# Mutating a helical minibinder against a Bacteroides MarR-family regulator

The binding site on this target, a MarR-family DNA-binding transcriptional regulator from Bacteroides, posed a problem of mixed chemistry. Its largely helical surface was rich in leucine, isoleucine, valine and methionine, but it also presented asparagines, charged side chains and backbone groups. A binder had to cover the nonpolar parts without leaving the polar ones buried and unpaired.

Target sequence: MIKVICQLRDINIAMNDLEIQLNDKYGVGLNEAMALCCLSEGRLSASEIAEMTGMTSSHCSKVIRSVEQKMLIERSLGENDKRQMYFNLNKEGKKVLSQIKCKGLVLPEILQPVLGHCDEE

Starting binder sequence: MSVRERFERLKREVRDDPELMRMLELLERIYDQVEAAGDGALLAKVEDILQAFQFLVFLKRIQRRSN

Backbone model:
């Protein structure tokens, strides 16, 4: 149990560090960055974003509203159900995502093995 | 979706990535021990970390498509 608590603490510190960096460098939180990642290959509905990210519907709605207010995404109506809203990255959202995926984050040591592919010089 | 279902879904998403799978298996072992101890606060922390792990999965996927 003591070893488990220490492992959990170390991982939690590392994840919080990533979120601090996201906020400091790009003005987005972790869930906001995930929503941008989901949209990298095309438009999605709010329910699709929530499912892919594991957020509740209400939390996902708040995240989507936040990134829209930051002018990183656009909305459009669905063709088959005109009350169904879809979202896509705009130019600024694509730019932010591109910056994050290259050398945009300093990986804590505990996370470096899982993300080593970004180490190209 | 239950935490166990979330673990199973993530295992399918990362099954071809040994480093992500190894970290996910570590998190699952932590979850099993915390669940057995009945510590609700630690369970909530594991759930938060799983959310952040989902971000690492997305980040690694989009990095593979980097120019």
């Amino acid at each position: 149990m003591i070893k488990v608590i220490c492992q959990l603490r170390d991982i939690n510190i590392a994840m919080n560090d990533l979120e601090i960096q996201l906020n400091d460098k790009y003005g987005v939180g972790l869930n906001e960055a995930m929503a941008l990642c989901c949209l990298s290959e095309g438009r999605l509905s709010a329910s699709e974003i929530a499912e892919m990210t594991g957020m509740t519907s209400s939390h996902c709605s708040k995240v989507i509203r936040s990134v829209e207010q930051k002018m990183l995404i656009e909305r459009s109506l669905g063709e088959n159900d005109k009350r169904q809203m879809y979202f896509n990255l705009n130019k600024e959202g694509k730019k932010v995502l591109s910056q994050i995926k290259c050398k945009g984050l300093v990986l804590p040591e505990i996370l470096q093995p899982v993300l080593g592919h970004c180490d190209e010089e | 979706m239950s935490v166990r279902e979330r673990f199973e879904r993530l295992k399918r998403e990362v099954r071809d990535d040994p480093e992500l799978m190894r970290m996910l298996e570590l998190l699952e072992r932590i979850y099993d021990q915390v669940e057995a101890a009945g510590d609700g606060a630690l369970l909530a922390k594991v759930e938060d970390i799983l959310q952040a792990f989902q971000f690492l999965v997305f980040l690694k996927r989009i990095q593979r498509r980097s120019n």

The 67-residue binder made most of its contacts through its third helix, with support from the second and a small contribution from the first. Each round applied mutations to the running best and compared the variant with it. All structures and outcomes described here were predicted by computation, and none was measured in a laboratory.

## Round 1: I49A and I62V

Shortening two isoleucines in the third helix, I49A and I62V, left the prediction about level with the starting design. Binder I49 had packed against target L8, I11 and N12, whereas alanine only grazed that patch. At position 62, valine kept target K101 and exchanged L97 for C37. The full bulk of these isoleucines appeared dispensable, but the starting design remained the running best.

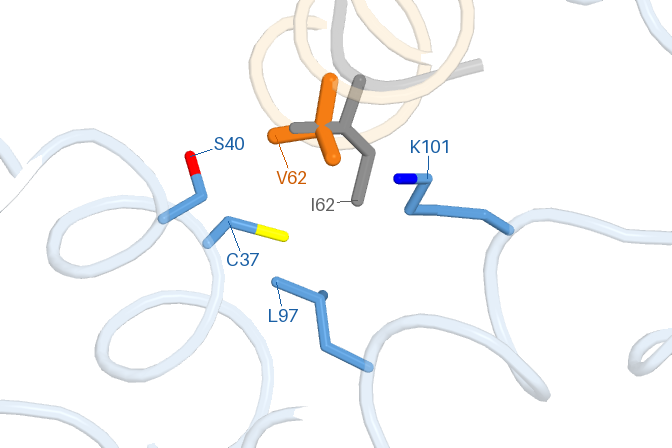
Binder mutation I62V, with the old side chain in gray, the new one in orange, and target C37, S40, L97 and K101 in blue. These views use one predicted model apiece and draw its polar contacts as dashes; the discussion ignores those that don't recur across predictions.

## Round 2: Q51S

Q51S, in the third helix, came out behind in the prediction. The glutamine had hydrogen-bonded to target N31 and the backbone of T53 while resting against M34. Serine made neither bond and only brushed target L30 and M34. It was probably too short to bridge these polar partners, and a new bond from binder Q54 to the target M52 backbone did not compensate.

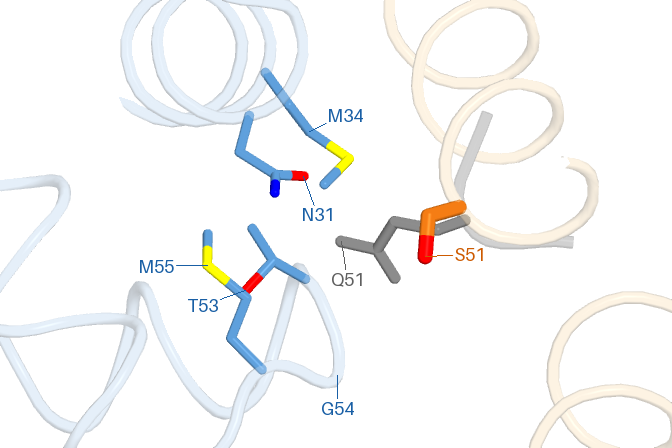
Binder mutation Q51S with target N31, M34 and T53.

## Round 3: R9Y and L56M

Combining R9Y in the first helix with L56M in the third produced a large predicted loss. Binder R9 had hydrogen-bonded to the backbone of target E51, and binder L56 had sat among target M15, L111 and L115. The variant could not be placed reliably on the target, so its contacts were unknown. Either the removal of arginine or the more flexible methionine could have been responsible.

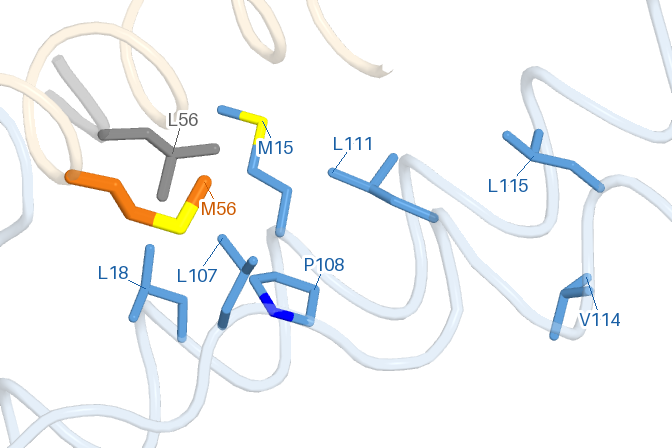
Binder mutation L56M with target M15, L18, L111, V114 and L115.

## Round 4: E35D and R64Q

The prediction was essentially unchanged by E35D in the second helix and R64Q in the third. Neither position held a persistent contact with the target before or after mutation. That probably explained why shortening one acid and removing one positive charge mattered so little. The pair was not retained.

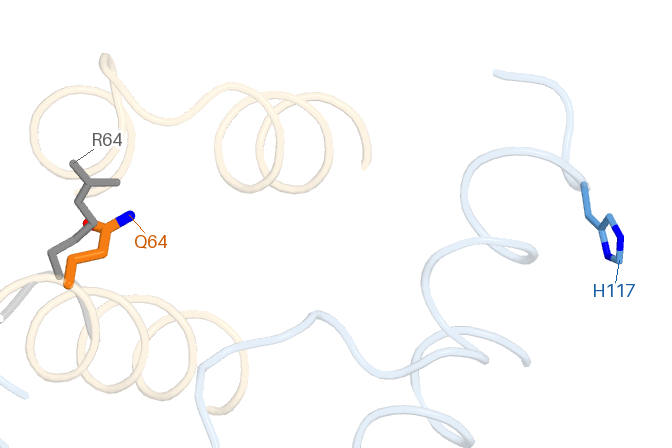
Binder mutation R64Q with target H117.

## Round 5: I30S and A52M

A predicted loss followed I30S in the second helix and A52M in the third. Binder I30 had packed against target V4, which serine scarcely reached. Methionine at binder position 52 kept alanine's contacts with target M15 and L30 and added L111, but binder L56 lost target M15. Lost nonpolar cover at position 30 and crowding at position 52 were both plausible causes.

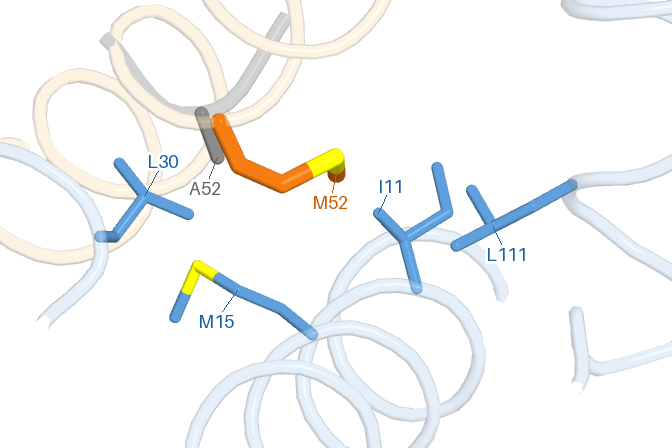
Binder mutation A52M with target I11, M15, L30 and L111.

## Round 6: R6E and F58E

With R6E in the first helix and F58E in the third, the design came out far behind in the prediction. Binder R6 had only skimmed target T53 and G54, but binder F58 had covered target M34, C37, C38, M52 and T53. No dependable bound arrangement emerged for the variant. Burying a carboxylate on that largely nonpolar patch would be costly, although the charge reversal at position 6 may also have contributed.

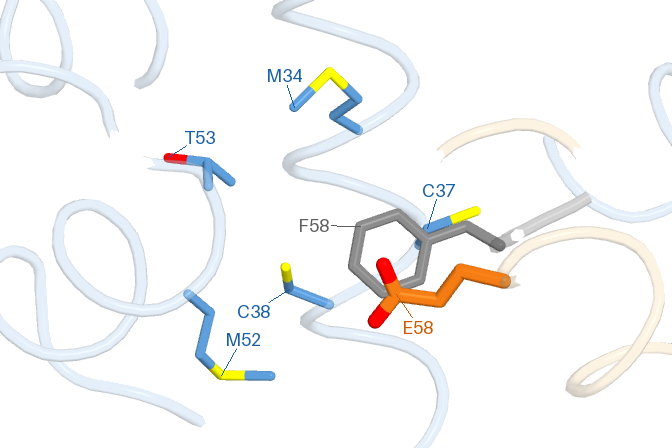
Binder mutation F58E with target M34, C37, C38, M52 and T53.

## Round 7: M23F and Q33V

Two mutations in the second helix, M23F and Q33V, gave a predicted gain. Phenylalanine preserved methionine's contacts with target L111 and V114 and also reached I11. Valine stayed against target V4, as glutamine had, and added M1. Both extended the helix's nonpolar coverage, a plausible source of the gain, though their shares could not be separated. Both entered the running best.

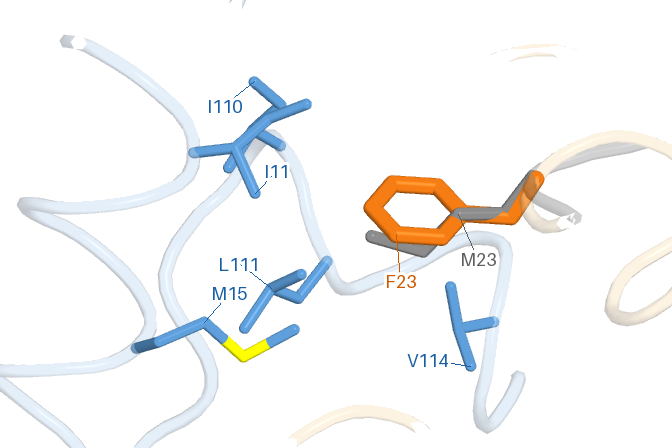
Binder mutation M23F with target I11, M15, I110, L111 and V114.

## Round 8: K45Q

K45Q, in the third helix, came out about even with the running best in the prediction. Lysine had lain against target L8, whereas glutamine hydrogen-bonded to target N12. The exchange seemed to balance out, perhaps because a new hydrogen bond must replace those that both partners make with water. Lysine was kept.

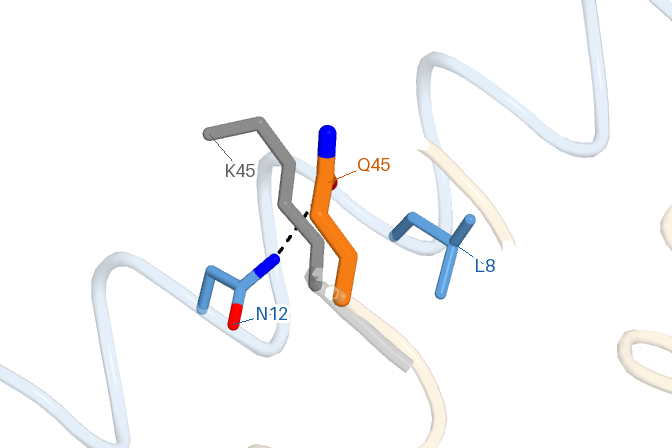
Binder mutation K45Q with target L8 and N12.

## Round 9: Q54Y

The single mutation Q54Y in the third helix caused a large predicted loss. Tyrosine packed against target M34 as glutamine had, but contacts disappeared elsewhere. Binder Q51 lost its hydrogen bond to target N31, and binder E19 and L56 parted from target P113 and M15, respectively. This suggested that accommodating the ring disturbed the wider interface without winning a new partner.

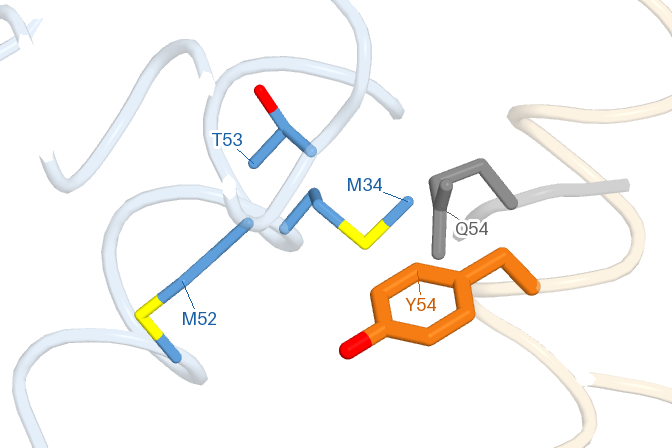
Binder mutation Q54Y with target M34, M52 and T53.

## Round 10: F55Q

F55Q, at the next position along the helix, fell far behind in the prediction. Phenylalanine had occupied a hydrophobic pocket formed by target L22, L30, A33, M34, C37 and L105, and with glutamine the binder's placement became uncertain. Because this mutation was made alone, it showed the importance of F55 directly. A polar amide was probably unable to replace the broad nonpolar face of the ring.

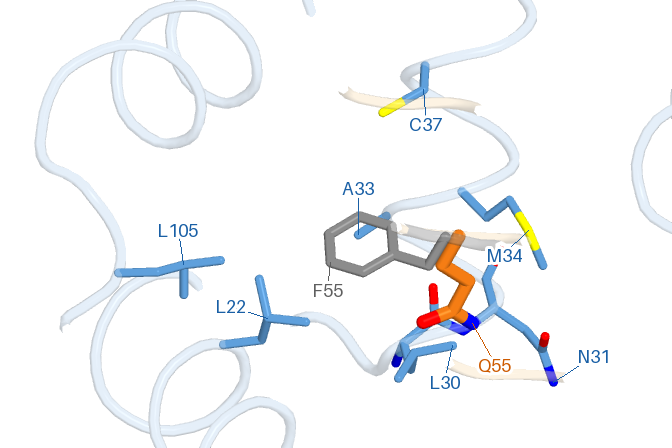
Binder mutation F55Q, laid onto the earlier design's pose, with target L22, L30, A33, M34, C37 and L105.

## Round 11: L42F and L59M

Replacing two leucines in the third helix, L42F and L59M, led to a predicted loss. Phenylalanine added target I5 to the existing contact with L8, and methionine added target C37 to I100 and K101. Elsewhere, binder R65 stopped packing against target E41. The contacts did not clearly explain the result, since both new side chains touched more of the target.

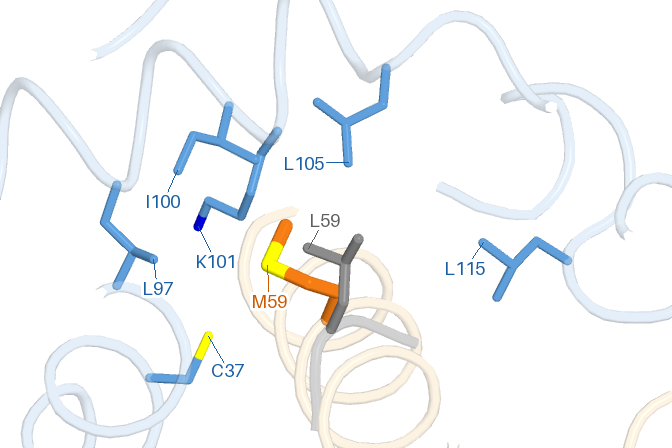
Binder mutation L59M with target C37, I100, K101 and L115.

## Round 12: R6D and I30H

R6D in the first helix and I30H in the second together came out far behind in the prediction. In the running best, binder R6 hydrogen-bonded to the target T53 backbone, and binder I30 rested on target V4 and L8. The variant yielded no trustworthy complex. Aspartate lacks arginine's hydrogen-bond donors and histidine is more polar than isoleucine, so either could have spoiled the fit.

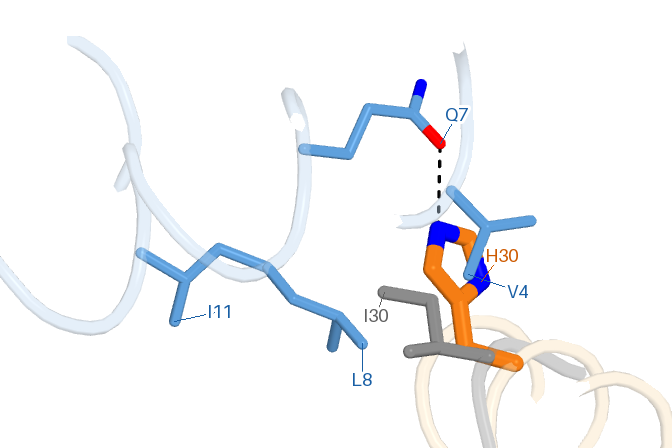
Binder mutation I30H with target V4, Q7, L8 and I11.

## Round 13: F53W and L56W

Introducing two tryptophans into the third helix, F53W and L56W, brought a large predicted loss. Binder F53 had made only glancing contact with target M15 and V114, while binder L56 had nestled among target M15, L111, V114 and L115. The variant's position on the target was unresolved. Excess bulk was a reasonable explanation, but, as in round 3, the effect of replacing L56 was not isolated.

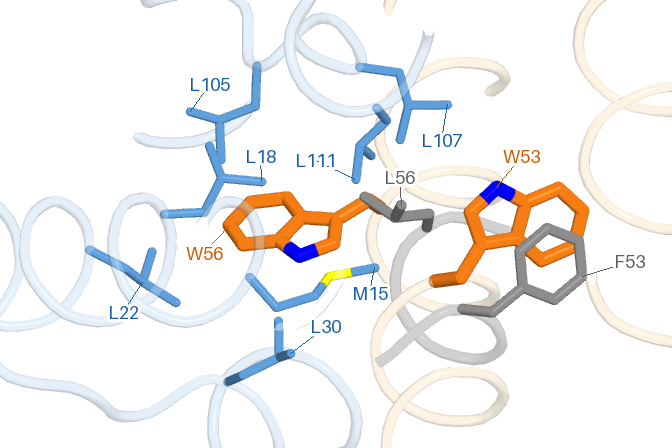
Binder mutations L56W and F53W with target M15, L18, L22, L30 and L111.

## Round 14: Q63R

Q63R, near the end of the third helix, came out ahead in the prediction and joined the running best. Like glutamine, arginine packed against target K101 and hydrogen-bonded to its backbone, so the contacts did not account for the gain. A longer side chain with more hydrogen-bond donors may simply have met the backbone carbonyl more favorably.

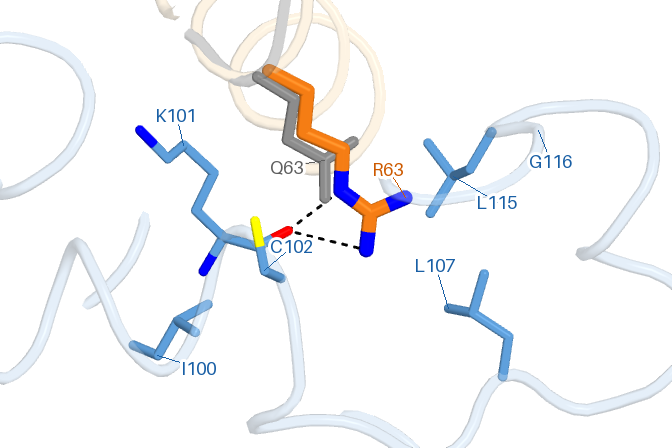
Binder mutation Q63R with target I100, K101, C102 and L115.

## Round 15: L20I and K45H

Pairing L20I in the second helix with K45H in the third resulted in a large predicted loss. Isoleucine retained leucine's contact with target V114, and histidine packed against target L8, which lysine now only grazed. Elsewhere, binder F23, L27 and K60 lost packing with target M15, I11 and V114, respectively, while other contacts formed, including binder L56 with target L18. The interface appeared to have shifted, but these mixed changes did not explain the size of the loss.

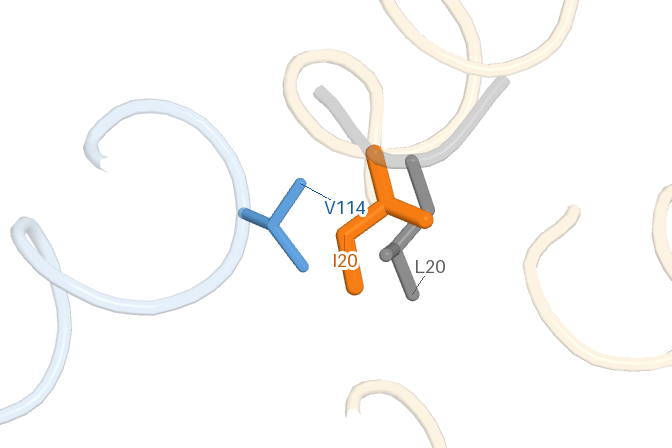
Binder mutation L20I with target V114.

## Round 16: I49A and A52G

I49A and A52G, a turn apart in the third helix, produced a predicted gain and were carried forward. Binder I49 had packed against target I11, N12 and M15, and binder A52 against target M15 and L30. The smaller residues touched these only lightly. Meanwhile, binder K45 gained packing against target L8 and a backbone hydrogen bond to N12, and binder L42 moved from target L8 to I5.

Removing bulk may have let the helix settle closer, outweighing glycine's usual cost to helix stability. I49A had brought no gain alongside I62V in round 1, so the benefit could have depended on glycine, on the pairing or on the changed background.

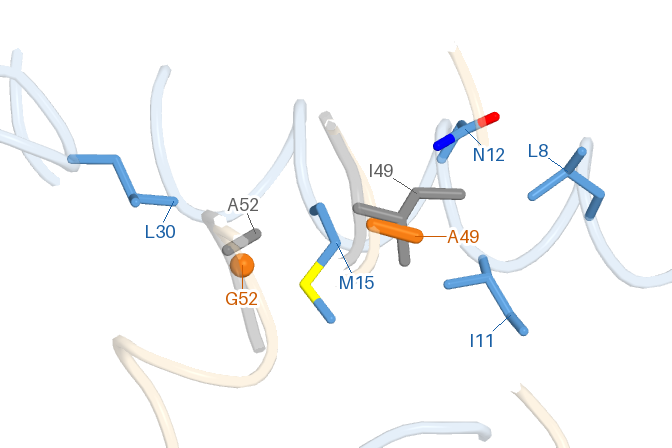
Binder mutations I49A and A52G with target L8, I11, N12, M15 and L30.

## Round 17: L10R and Q51H

The variant carrying L10R in the first helix and Q51H in the third came out behind in the prediction. Binder L10 had made no lasting target contact, and arginine merely brushed target T53 and G54. Histidine preserved the hydrogen bond to target N31 and the packing against M34, but lost glutamine's bond to the T53 backbone. The backbone bond between binder K45 and target N12 also disappeared, and either missing bond could have mattered.

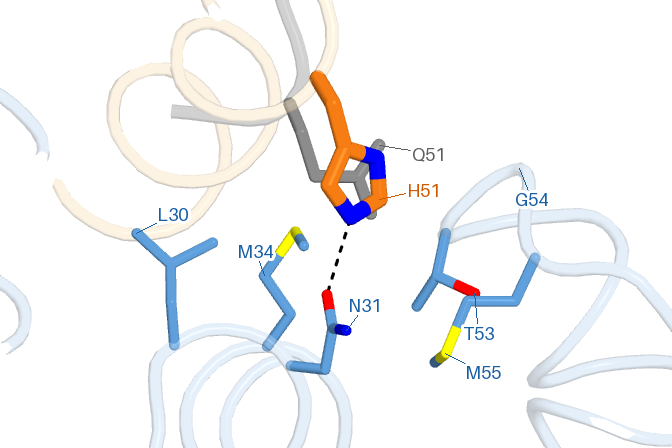
Binder mutation Q51H with target N31, M34, T53 and G54.

## Round 18: K45Q and Q51H

K45Q with Q51H, both in the third helix, gave a predicted loss. Glutamine at position 45 maintained the packing against target L8 and the backbone bond to N12. Histidine again bonded to target N31 but not to the T53 backbone. Since K45Q alone had been neutral in an earlier background, Q51H was the likelier cause. Every replacement of binder Q51 had lost the target T53 bond, suggesting that glutamine's value lay in reaching both partners.

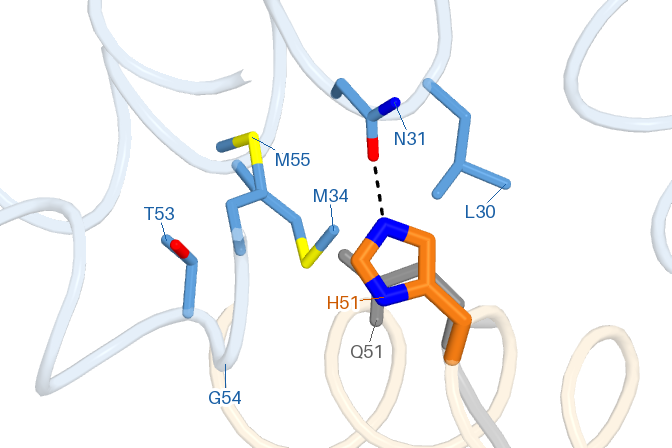
Binder mutation Q51H with target L30, N31, M34 and T53.

## The resulting design

The overall best design came from round 16 and carried M23F, Q33V, I49A, A52G and Q63R. It came out far ahead of the starting design in the prediction, and its interface was modelled with confidence.

Final binder sequence: MSVRERFERLKREVRDDPELMRFLELLERIYDVVEAAGDGALLAKVEDALQGFQFLVFLKRIRRRSN

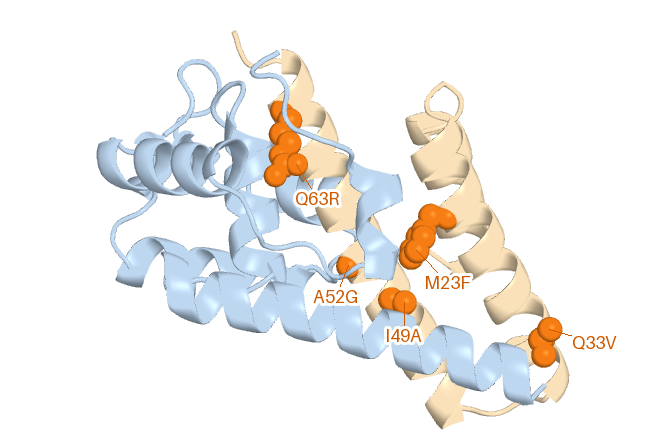
The whole final complex, with the target in pale blue, the binder in pale orange and the side chains that differ from the start as orange spheres.

## What the predictions favored

The predictions favored a nonpolar core on the binder's third helix. The clearest case was the aromatic F55, in the pocket around target L22, L30 and M34. Binder F58 over target M34, C37 and C38, and binder L56 against target M15 and L111, also appeared important, although both were mutated only in pairs. On the second helix, hydrophobic F23, I30 and V33 extended coverage across target M1, V4, I11, L111 and V114. Small residues were favored together at binder positions 49 and 52.

Around this core, the favored polar side chains were long enough to reach the target backbone. Binder Q51 bridged target N31 and T53, and binder R63 bonded to target K101. Binder R6 and R9 bonded to target T53 and E51, respectively, though their individual contributions were not isolated.

The predictions argued against a polar amide at binder position 55, a bulky ring at 54, and serine or histidine at 51. With less certainty, paired mutations also counted against acids at 6 and 58, polar residues at 30, and larger side chains at 52, 53 and 56. Added contact alone was an unreliable guide, because it accompanied both predicted gains and predicted losses.